# Antibody recognition of a DUF3006 domain-containing protein

The target was a DUF3006 domain-containing protein from Eubacteriales, possibly represented here by a single domain. Its binding site combined strands bearing hydrophobic patches with two acidic loops.

Target sequence: MRGTVDRIENGIAVVETDDGMQEFAAVDGLCDGDVVEIADGVIVAIDRAEAEARRARMQARLDRMLKKKKT

Starting antibody Fv: VH: DVKLVESGGGLVKPGGSLKLSCAASGFTFSSYSMSWVRQTPEKRLEWVAIITRDGNNKYYSDSVKGRFTISRDNAKNTLYLQMSSLKSEDTAMYYCTRSLDEYGKKPRKKYWGQGTSVTVSS VL: DIQMTQSPASLSASVGETVTITCRASGNINSKLAWYQQKQGKSPQLLVYNANKLLDGVPSRFSGSGSGTQYSLKINSLQPEDFGSYYCQHHYYLPPTFGGGTKLEIK

Computed backbone of the complex, before any changes:
């Protein structure tokens, strides 16, 4: 299962999943906005490359909008 | 029909090595994290290791860390456990398991193989 | 690591009785607790996850409850197929440790 970390409170990650908001124990180095892999109820990987790729796509979309606005 | 079939168990002397295999079928193997769980002769269940679906993250219990290596070959639909420096306390039935399907509309099930027996004895 | 203390270790009961098995965690596991059933000669089978969520196909006579550090599995109106061993496991941190098990035998 994959999800996006909404927030981290007192060692608990609140993660947006396809089934809604769910809580998991935070792992070392976890940040808001991280994409995580969950197996059997435990965070087992952080996909920072996907989080970075999502930010880059959003930035590129914004840049196209600003360039189009100037022309 | 999800099926997990373990093999490679046997009798081995302390300090020896053994490699377990788990052949997977009936599902997209590369879509699931996989684990090893063992059951001792006293019937205690012990989690051993987990590997993520792409094989990039691996985690071990403290009792096996540094001695066991979990791996997978997604092209062959096979999970492995390389065991080294075996001790008498490693004697157990070893099960391979697939992660629970946590997405929506599928029946949520946890699949286990039948197990393969490992005996570490002088 | 979180240690799971399961009780009782063994239990004898008759068909139709109601039984309760308990697990205590050495620290808060935030309702991240599973229950497994193991019949003789078979691998364990998951019954309950997240303390009270029954897997598909598990009979409604099974119920899980608890929070924090204390959890229970209740089996109402025991049937012949319910006899075997039961294990709790937390799934809050790695390692996801198991309880010592409860052997449920027919009286």
């Amino acid at each position: 299962m994959r999800g996006t970390v909404d927030r981290i409170e007192n060692g608990i990650a609140v993660v947006e999943t396809d089934d809604g908001m769910q809580e998991f124990a935070a792992v070392d180095g976890l940040c808001d906005g991280d994409v995580v892999e969950i197996a059997d109820g435990v965070i087992v990987a952080i996909d920072r490359a996907e989080a970075e790729a999502r930010r880059a796509r959003m930035q590129a979309r914004l840049d196209r909008m600003l360039k189009k606005k100037k022309t | 029909d999800v099926k997990l079939v373990e093999s490679g168990g046997g009798l081995v002397k302390p300090g020896g090595s053994l490699k377990l295999s788990c052949a997977a079928s009936g599902f997209t193997f590369s879509s699931y994290s996989m684990s090893w769980v063992r059951q001792t002769p006293e019937k205690r269940l012990e989690w051993v290791a987990i590997i993520t679906r792409d094989g990039n993250n691996k985690y071990y219990s403290d009792s096996v860390k540094g001695r066991f290596t979990i791996s997978r070959d997604n092209a062959k639909n096979t999970l492995y456990l390389q065991m080294s420096s075996l001790k008498s306390e490693d004697t157990a039935m070893y099960y391979c398991t697939r992660s629970l399907d946590e997405y929506g509309k599928k029946p949520r099930k946890k699949y286990w193989g039948q197990g393969t027996s490992v005996t570490v004895s002088s | 690591d979180i240690q799971m203390t399961q009780s009782p270790a063994s239990l004898s009961a008759s068909v139709g009785e109601t039984v309760t098995i308990t697990c205590r965690a050495s620290g808060n596991i935030n309702s991240k607790l599973a229950w497994y059933q193991q019949k003789q000669g078979k691998s364990p089978q998951l019954l309950v996850y997240n303390a009270n969520k029954l897997l598909d196909g598990v009979p409604s006579r099974f119920s899980g409850s608890g929070s924090g550090t204390q959890y229970s599995l209740k089996i109402n109106s025991l049937q012949p197929e319910d006899f075997g061993s039961y294990y709790c496991q937390h799934h809050y941190y790695l390692p996801p440790t198991f309880g010592g098990g409860t052997k449920l035998e027919i009286k």

All structures and binding effects described here came from prediction, not measurement. Numbering runs sequentially along each chain. Antibody residues are marked VH or VL, and unmarked residues belong to the target.

## Round 1: VH N57I, Y59M and G104N

VH Tyr59 packed against Val44 and hydrogen-bonded to its backbone. VH Asn57 grazed Val44 and Ala45, and VH Gly104 brushed Asp19. The variant was predicted to bind far less tightly than the starting design. No reliable pose emerged, and no single mutation could be blamed.

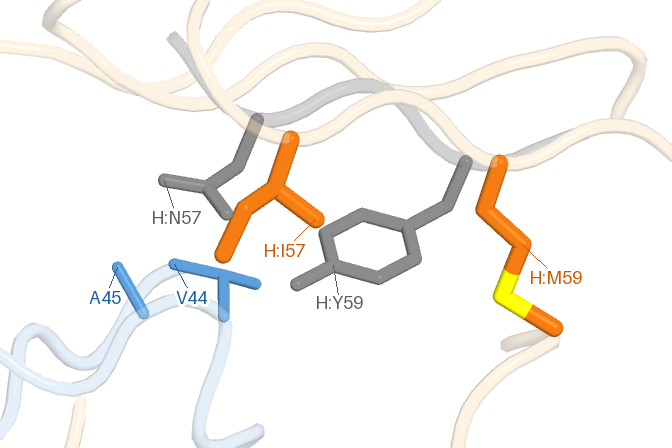
VH N57I and Y59M are overlaid on the earlier pose near Val44 and Ala45, with old side chains gray, new ones orange and target residues blue. Dashes in these pictures mark polar contacts in a single prediction; the text counts only contacts that most of the models share.

## Round 2: VH Y59A, L100F and G104S

VH Tyr59 and VH Gly104 were replaced again, along with VH Leu100, whose backbone hydrogen-bonded to Asp40. These changes badly hurt predicted binding, and the complex could not be modelled with confidence. Both rounds had removed the ring lying on Val44, a possible but unproven cause.

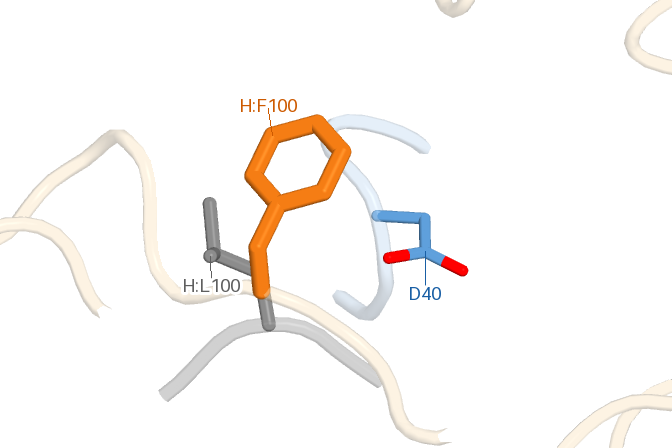
VH L100F is shown beside Asp40.

## Round 3: VH L100T with VL Y92W and Y93Q

VH Leu100 bonded to Asp40 through its backbone, while VL Tyr92 and VL Tyr93 both rested on Ala25. The triple mutant was predicted to outbind the starting design and became the current lead.

VH Thr100 added a backbone-to-backbone hydrogen bond with Asp40. VL Trp92 covered Ile12, Phe24 and Ala25, a hydrophobic patch plausibly suited to its larger ring, whereas VL Gln93 only skimmed Ala25 and Val42. VH Tyr103 gained packing on Asp40 and Gly41, and VH Lys105 on Asp19. The mutations' separate contributions were unresolved.

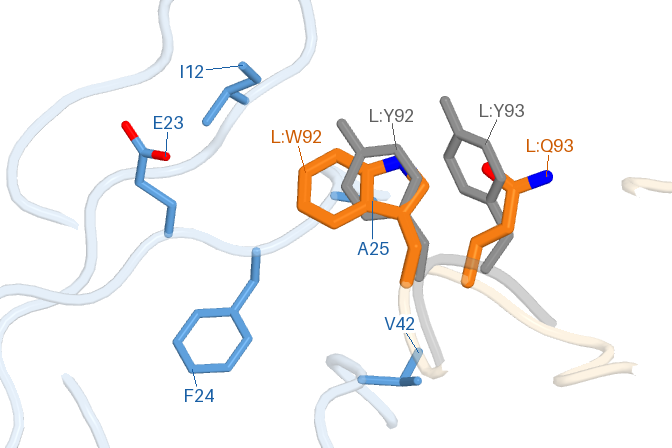
VL Y92W and Y93Q are shown with Ile12, Glu23, Phe24, Ala25 and Val42.

## Round 4: VH Y59F

This mutation removed the hydroxyl of VH Tyr59, which both packed on Val44 and bonded to its backbone. It was roughly neutral for predicted affinity and was not retained. The packing survived without the hydrogen bond, suggesting that the bond was dispensable.

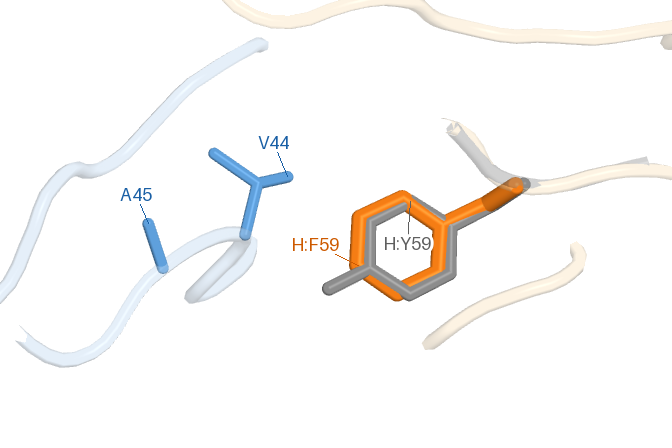
VH Y59F is shown with Val44 and Ala45.

## Round 5: VH R53Y with VL N30T and W92V

VH Arg53 formed a salt bridge with Glu37, although it lay near the like-charged Arg2. VL Asn30 hydrogen-bonded to Glu23, and VL Trp92 covered the patch around Phe24. With all three replaced, the antibody was expected to bind much less readily than the current lead. No dependable pose remained, perhaps because several anchors had gone at once.

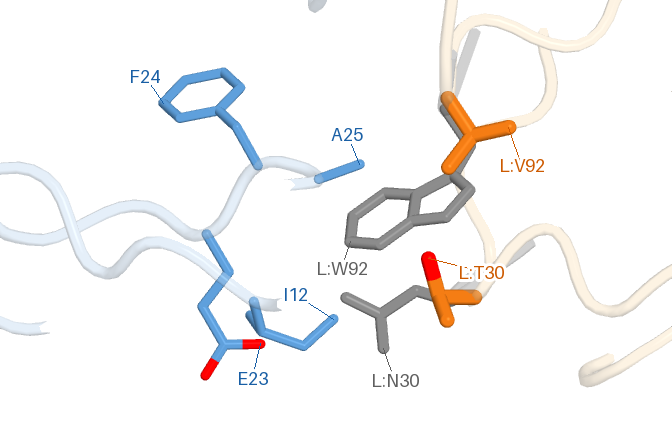
VL W92V and N30T are shown with Ile12, Glu23, Phe24 and Ala25.

## Round 6: VH E102Y

VH Glu102 had no persistent target contact in the current lead. Tyrosine appeared to help predicted binding and was carried forward.

The new ring packed on Asp40 and Gly41. VH Tyr103 left Asp40 and gained Met1, Gln22 and Phe24, while VH Lys105 lost its packing on Asp19 and VL Lys32 its bond to the Glu23 backbone. Added packing and one less negative charge near an acidic loop probably outweighed these losses.

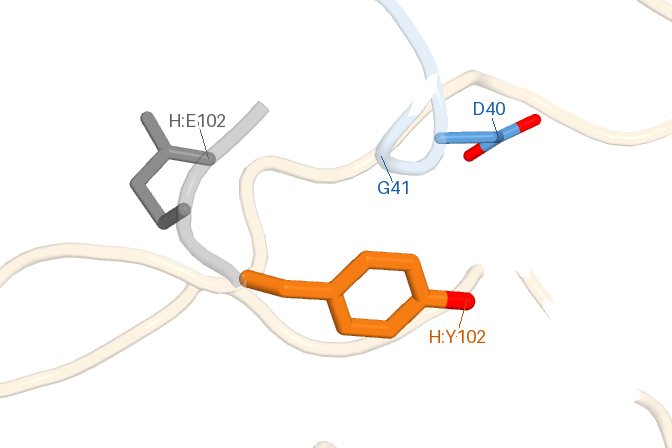
VH E102Y is shown with Asp40 and Gly41.

## Round 7: VH S99N

VH Ser99 packed against Ala39. The asparagine variant was predicted to bind far less tightly than the current lead and yielded no convincing pose. The close approach to Ala39 may have left no room for a larger side chain.

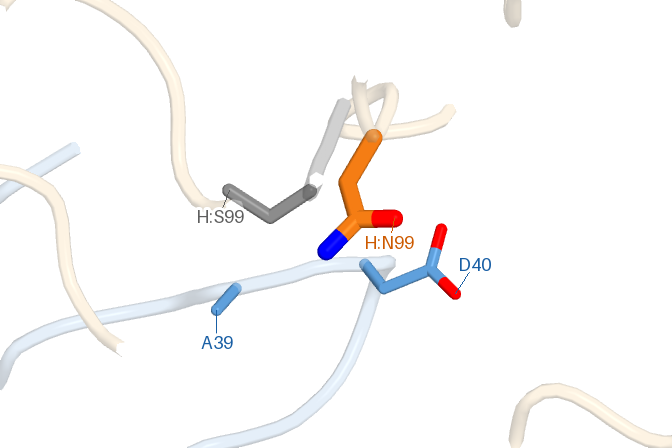
VH S99N is shown with Ala39 and Asp40.

## Round 8: VH G104D with VL H91Y and P96F

The VH Gly104 backbone hydrogen-bonded to Asp19. VL His91 lightly touched Asp40, Gly41 and Val42, and VL Pro96 made no lasting contact. The combination severely hurt modelled binding.

The pose shifted, with the VL Tyr91 backbone bonding to Arg61 and VL Phe96 packing on Leu62 and Met65. VH Asp104 found no stable partner, and VH Tyr103 lost Gln22 and Phe24. The new contacts apparently compensated poorly for the displacement.

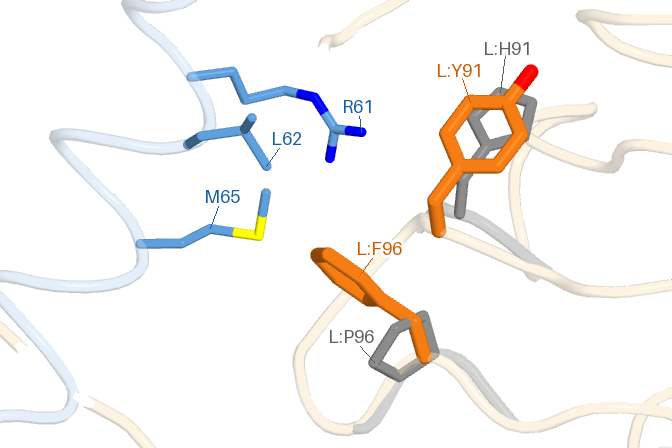
VL H91Y and P96F are shown with Arg61, Leu62 and Met65, with the old binder overlaid on the new pose.

## Round 9: VH Y59H

Histidine replaced the VH tyrosine that packed on Val44 and bonded to its backbone. The variant was predicted roughly to match the current lead, which stayed in place. Both interactions persisted, and VH Ile50 also reached Val44. As with phenylalanine, a flat ring seemed sufficient.

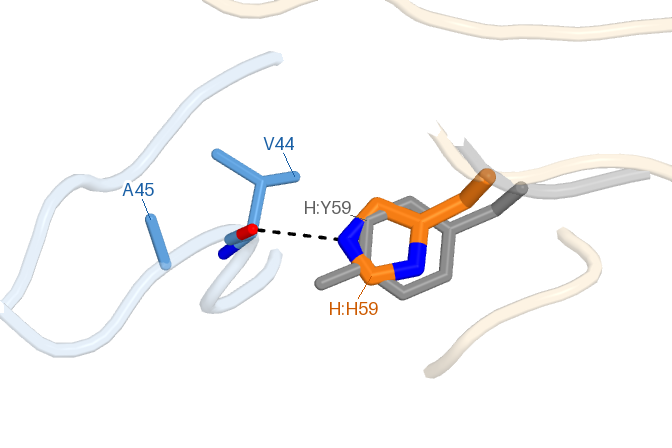
VH Y59H is shown with Val44 and Ala45.

## Round 10: VH T100K

VH Thr100 held Asp40 through two backbone hydrogen bonds. Lysine sharply reduced predicted affinity. Both bonds remained, but VH Ser99 lost its packing on Ala39. The long side chain may have disturbed the local fit, despite a charge complementary to Asp40.

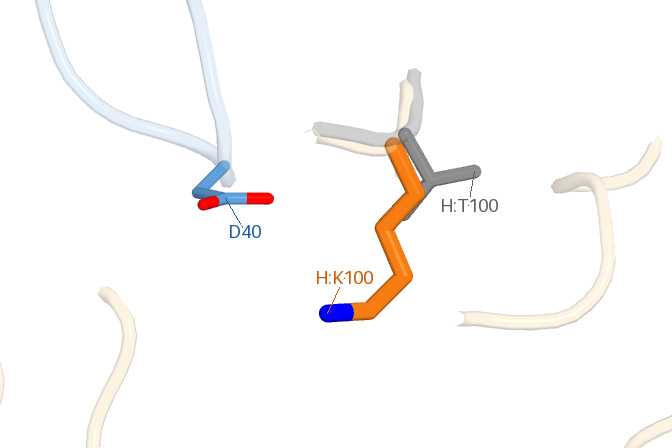
VH T100K is shown beside Asp40.

## Round 11: VH T100L

This mutation restored the original leucine in place of VH Thr100, with its two bonds to Asp40. The antibody was now expected to bind much less readily than the current lead.

The backbone-to-backbone bond disappeared, VH Tyr102 lost Asp40 and Gly41, and VH Tyr103 lost Met1. VH Tyr103 instead engaged Asp40, and VL Lys32 regained the Glu23 backbone. Together with round 10, this suggested that compact threonine positioned the loop better than longer residues.

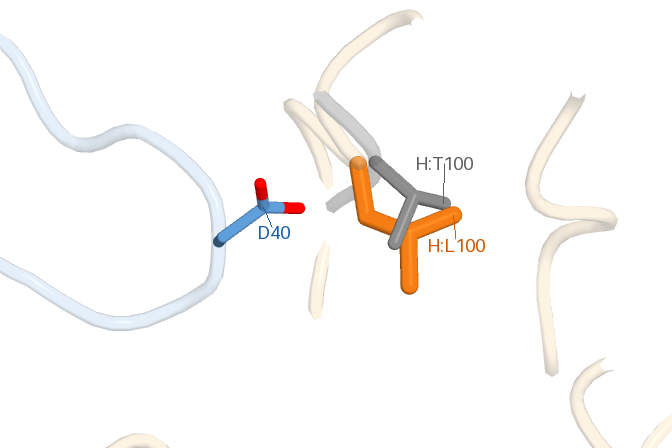
VH T100L is shown beside Asp40.

## Round 12: VH G104D

Aspartate alone now replaced VH Gly104, whose backbone bonded to Asp19. It appeared to help predicted binding, and this variant became the current lead.

The bond survived, although the new carboxylate lay close to that of Asp19. VH Asp101 gained a hydrogen bond to the Met1 backbone, and VH Tyr103 traded Gln22 and Phe24 for packing and a hydrogen bond with Asp18. The benefit probably came from loop rearrangement, since charge alone argued against it. This also implicated the VL pair in the decline of round 8.

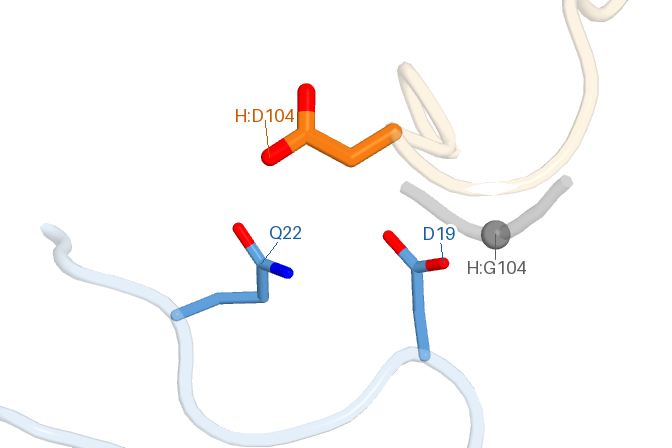
VH G104D is shown with Asp19 and Gln22, with the old binder overlaid on the new pose.

## Round 13: VL N30H

VL Asn30 hydrogen-bonded to Glu23. The histidine variant was predicted to bind about as tightly as the current lead and was not adopted. It exchanged that bond for packing on Ile12, apparently an even trade.

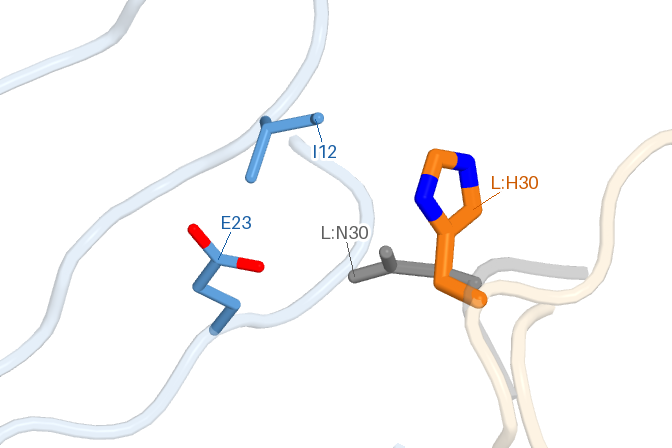
VL N30H is shown with Ile12 and Glu23.

## Round 14: VH Y103H with VL H91Y and P96F

VH Tyr103 packed on Met1, Asp18 and Asp19 and hydrogen-bonded to Asp18. VL His91 grazed Asp40, Gly41 and Val42, while VL Pro96 lacked a steady partner. These changes greatly weakened predicted binding.

In a different pose, VH His103 made no sustained contact, and the VL pair again engaged Arg61, Leu62 and Met65. This recurrence pointed to the bulkier pair, leaving the effect of VH Y103H uncertain.

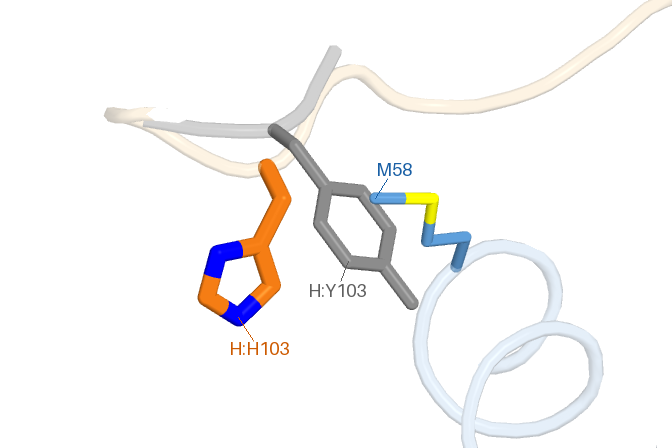
VH Y103H is shown near Met58, with the old binder overlaid on the new pose.

## Round 15: VH S33A and S99R with VL K32R

VH Ser33 brushed Ala39, VH Ser99 packed against it, and VL Lys32 bonded to the Glu23 backbone. The mutant was predicted to fall far short of the current lead, and no trustworthy pose was found. Crowding by VH Arg99 would agree with round 7, though the other mutations may have contributed.

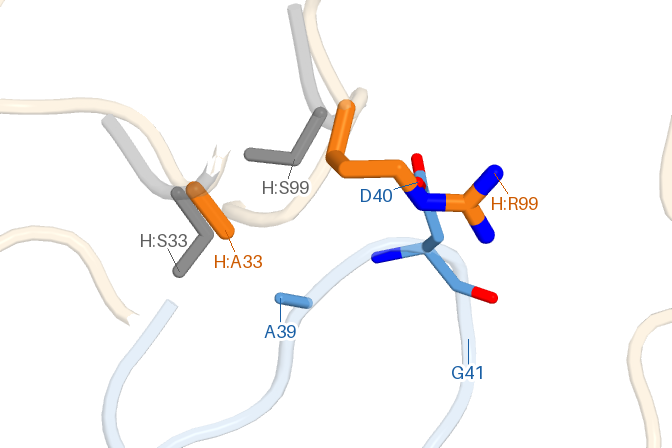
VH S99R and S33A are overlaid on the earlier pose near Ala39, Asp40 and Gly41.

## The final design and the target's preferences

The best design came from round 12 and carried VH L100T, E102Y and G104D with VL Y92W and Y93Q. It had a confidently modelled interface and was predicted to bind far better than the starting antibody.

Final Fv: VH: DVKLVESGGGLVKPGGSLKLSCAASGFTFSSYSMSWVRQTPEKRLEWVAIITRDGNNKYYSDSVKGRFTISRDNAKNTLYLQMSSLKSEDTAMYYCTRSTDYYDKKPRKKYWGQGTSVTVSS VL: DIQMTQSPASLSASVGETVTITCRASGNINSKLAWYQQKQGKSPQLLVYNANKLLDGVPSRFSGSGSGTQYSLKINSLQPEDFGSYYCQHHWQLPPTFGGGTKLEIK

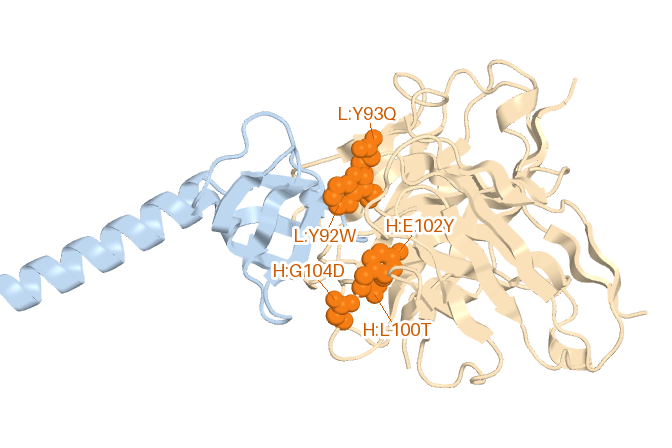
The final complex is shown with the target pale blue, the binder pale orange and the mutated side chains as orange spheres.

The predictions favored a close fit between the third VH hypervariable loop and the target's acidic loops. This meant small VH Ser99 against Ala39, compact VH Thr100 at Asp40, and VH Tyr102 over Asp40 and Gly41. VH Asp104 was preferred to glycine, with VH Tyr103 spanning Met1, Asp18 and Asp19.

On the strands, the favored designs placed VL Trp92 over Ile12, Phe24 and Ala25, and a ring at VH position 59 against Val44, where tyrosine, phenylalanine and histidine served about equally. They also retained salt bridges from VH Arg53 to Glu37 and VH Lys110 to Asp40, although neither was tested alone. The predictions argued against longer side chains at VH positions 99 and 100, and against pairing bulky aromatics at VL positions 91 and 96.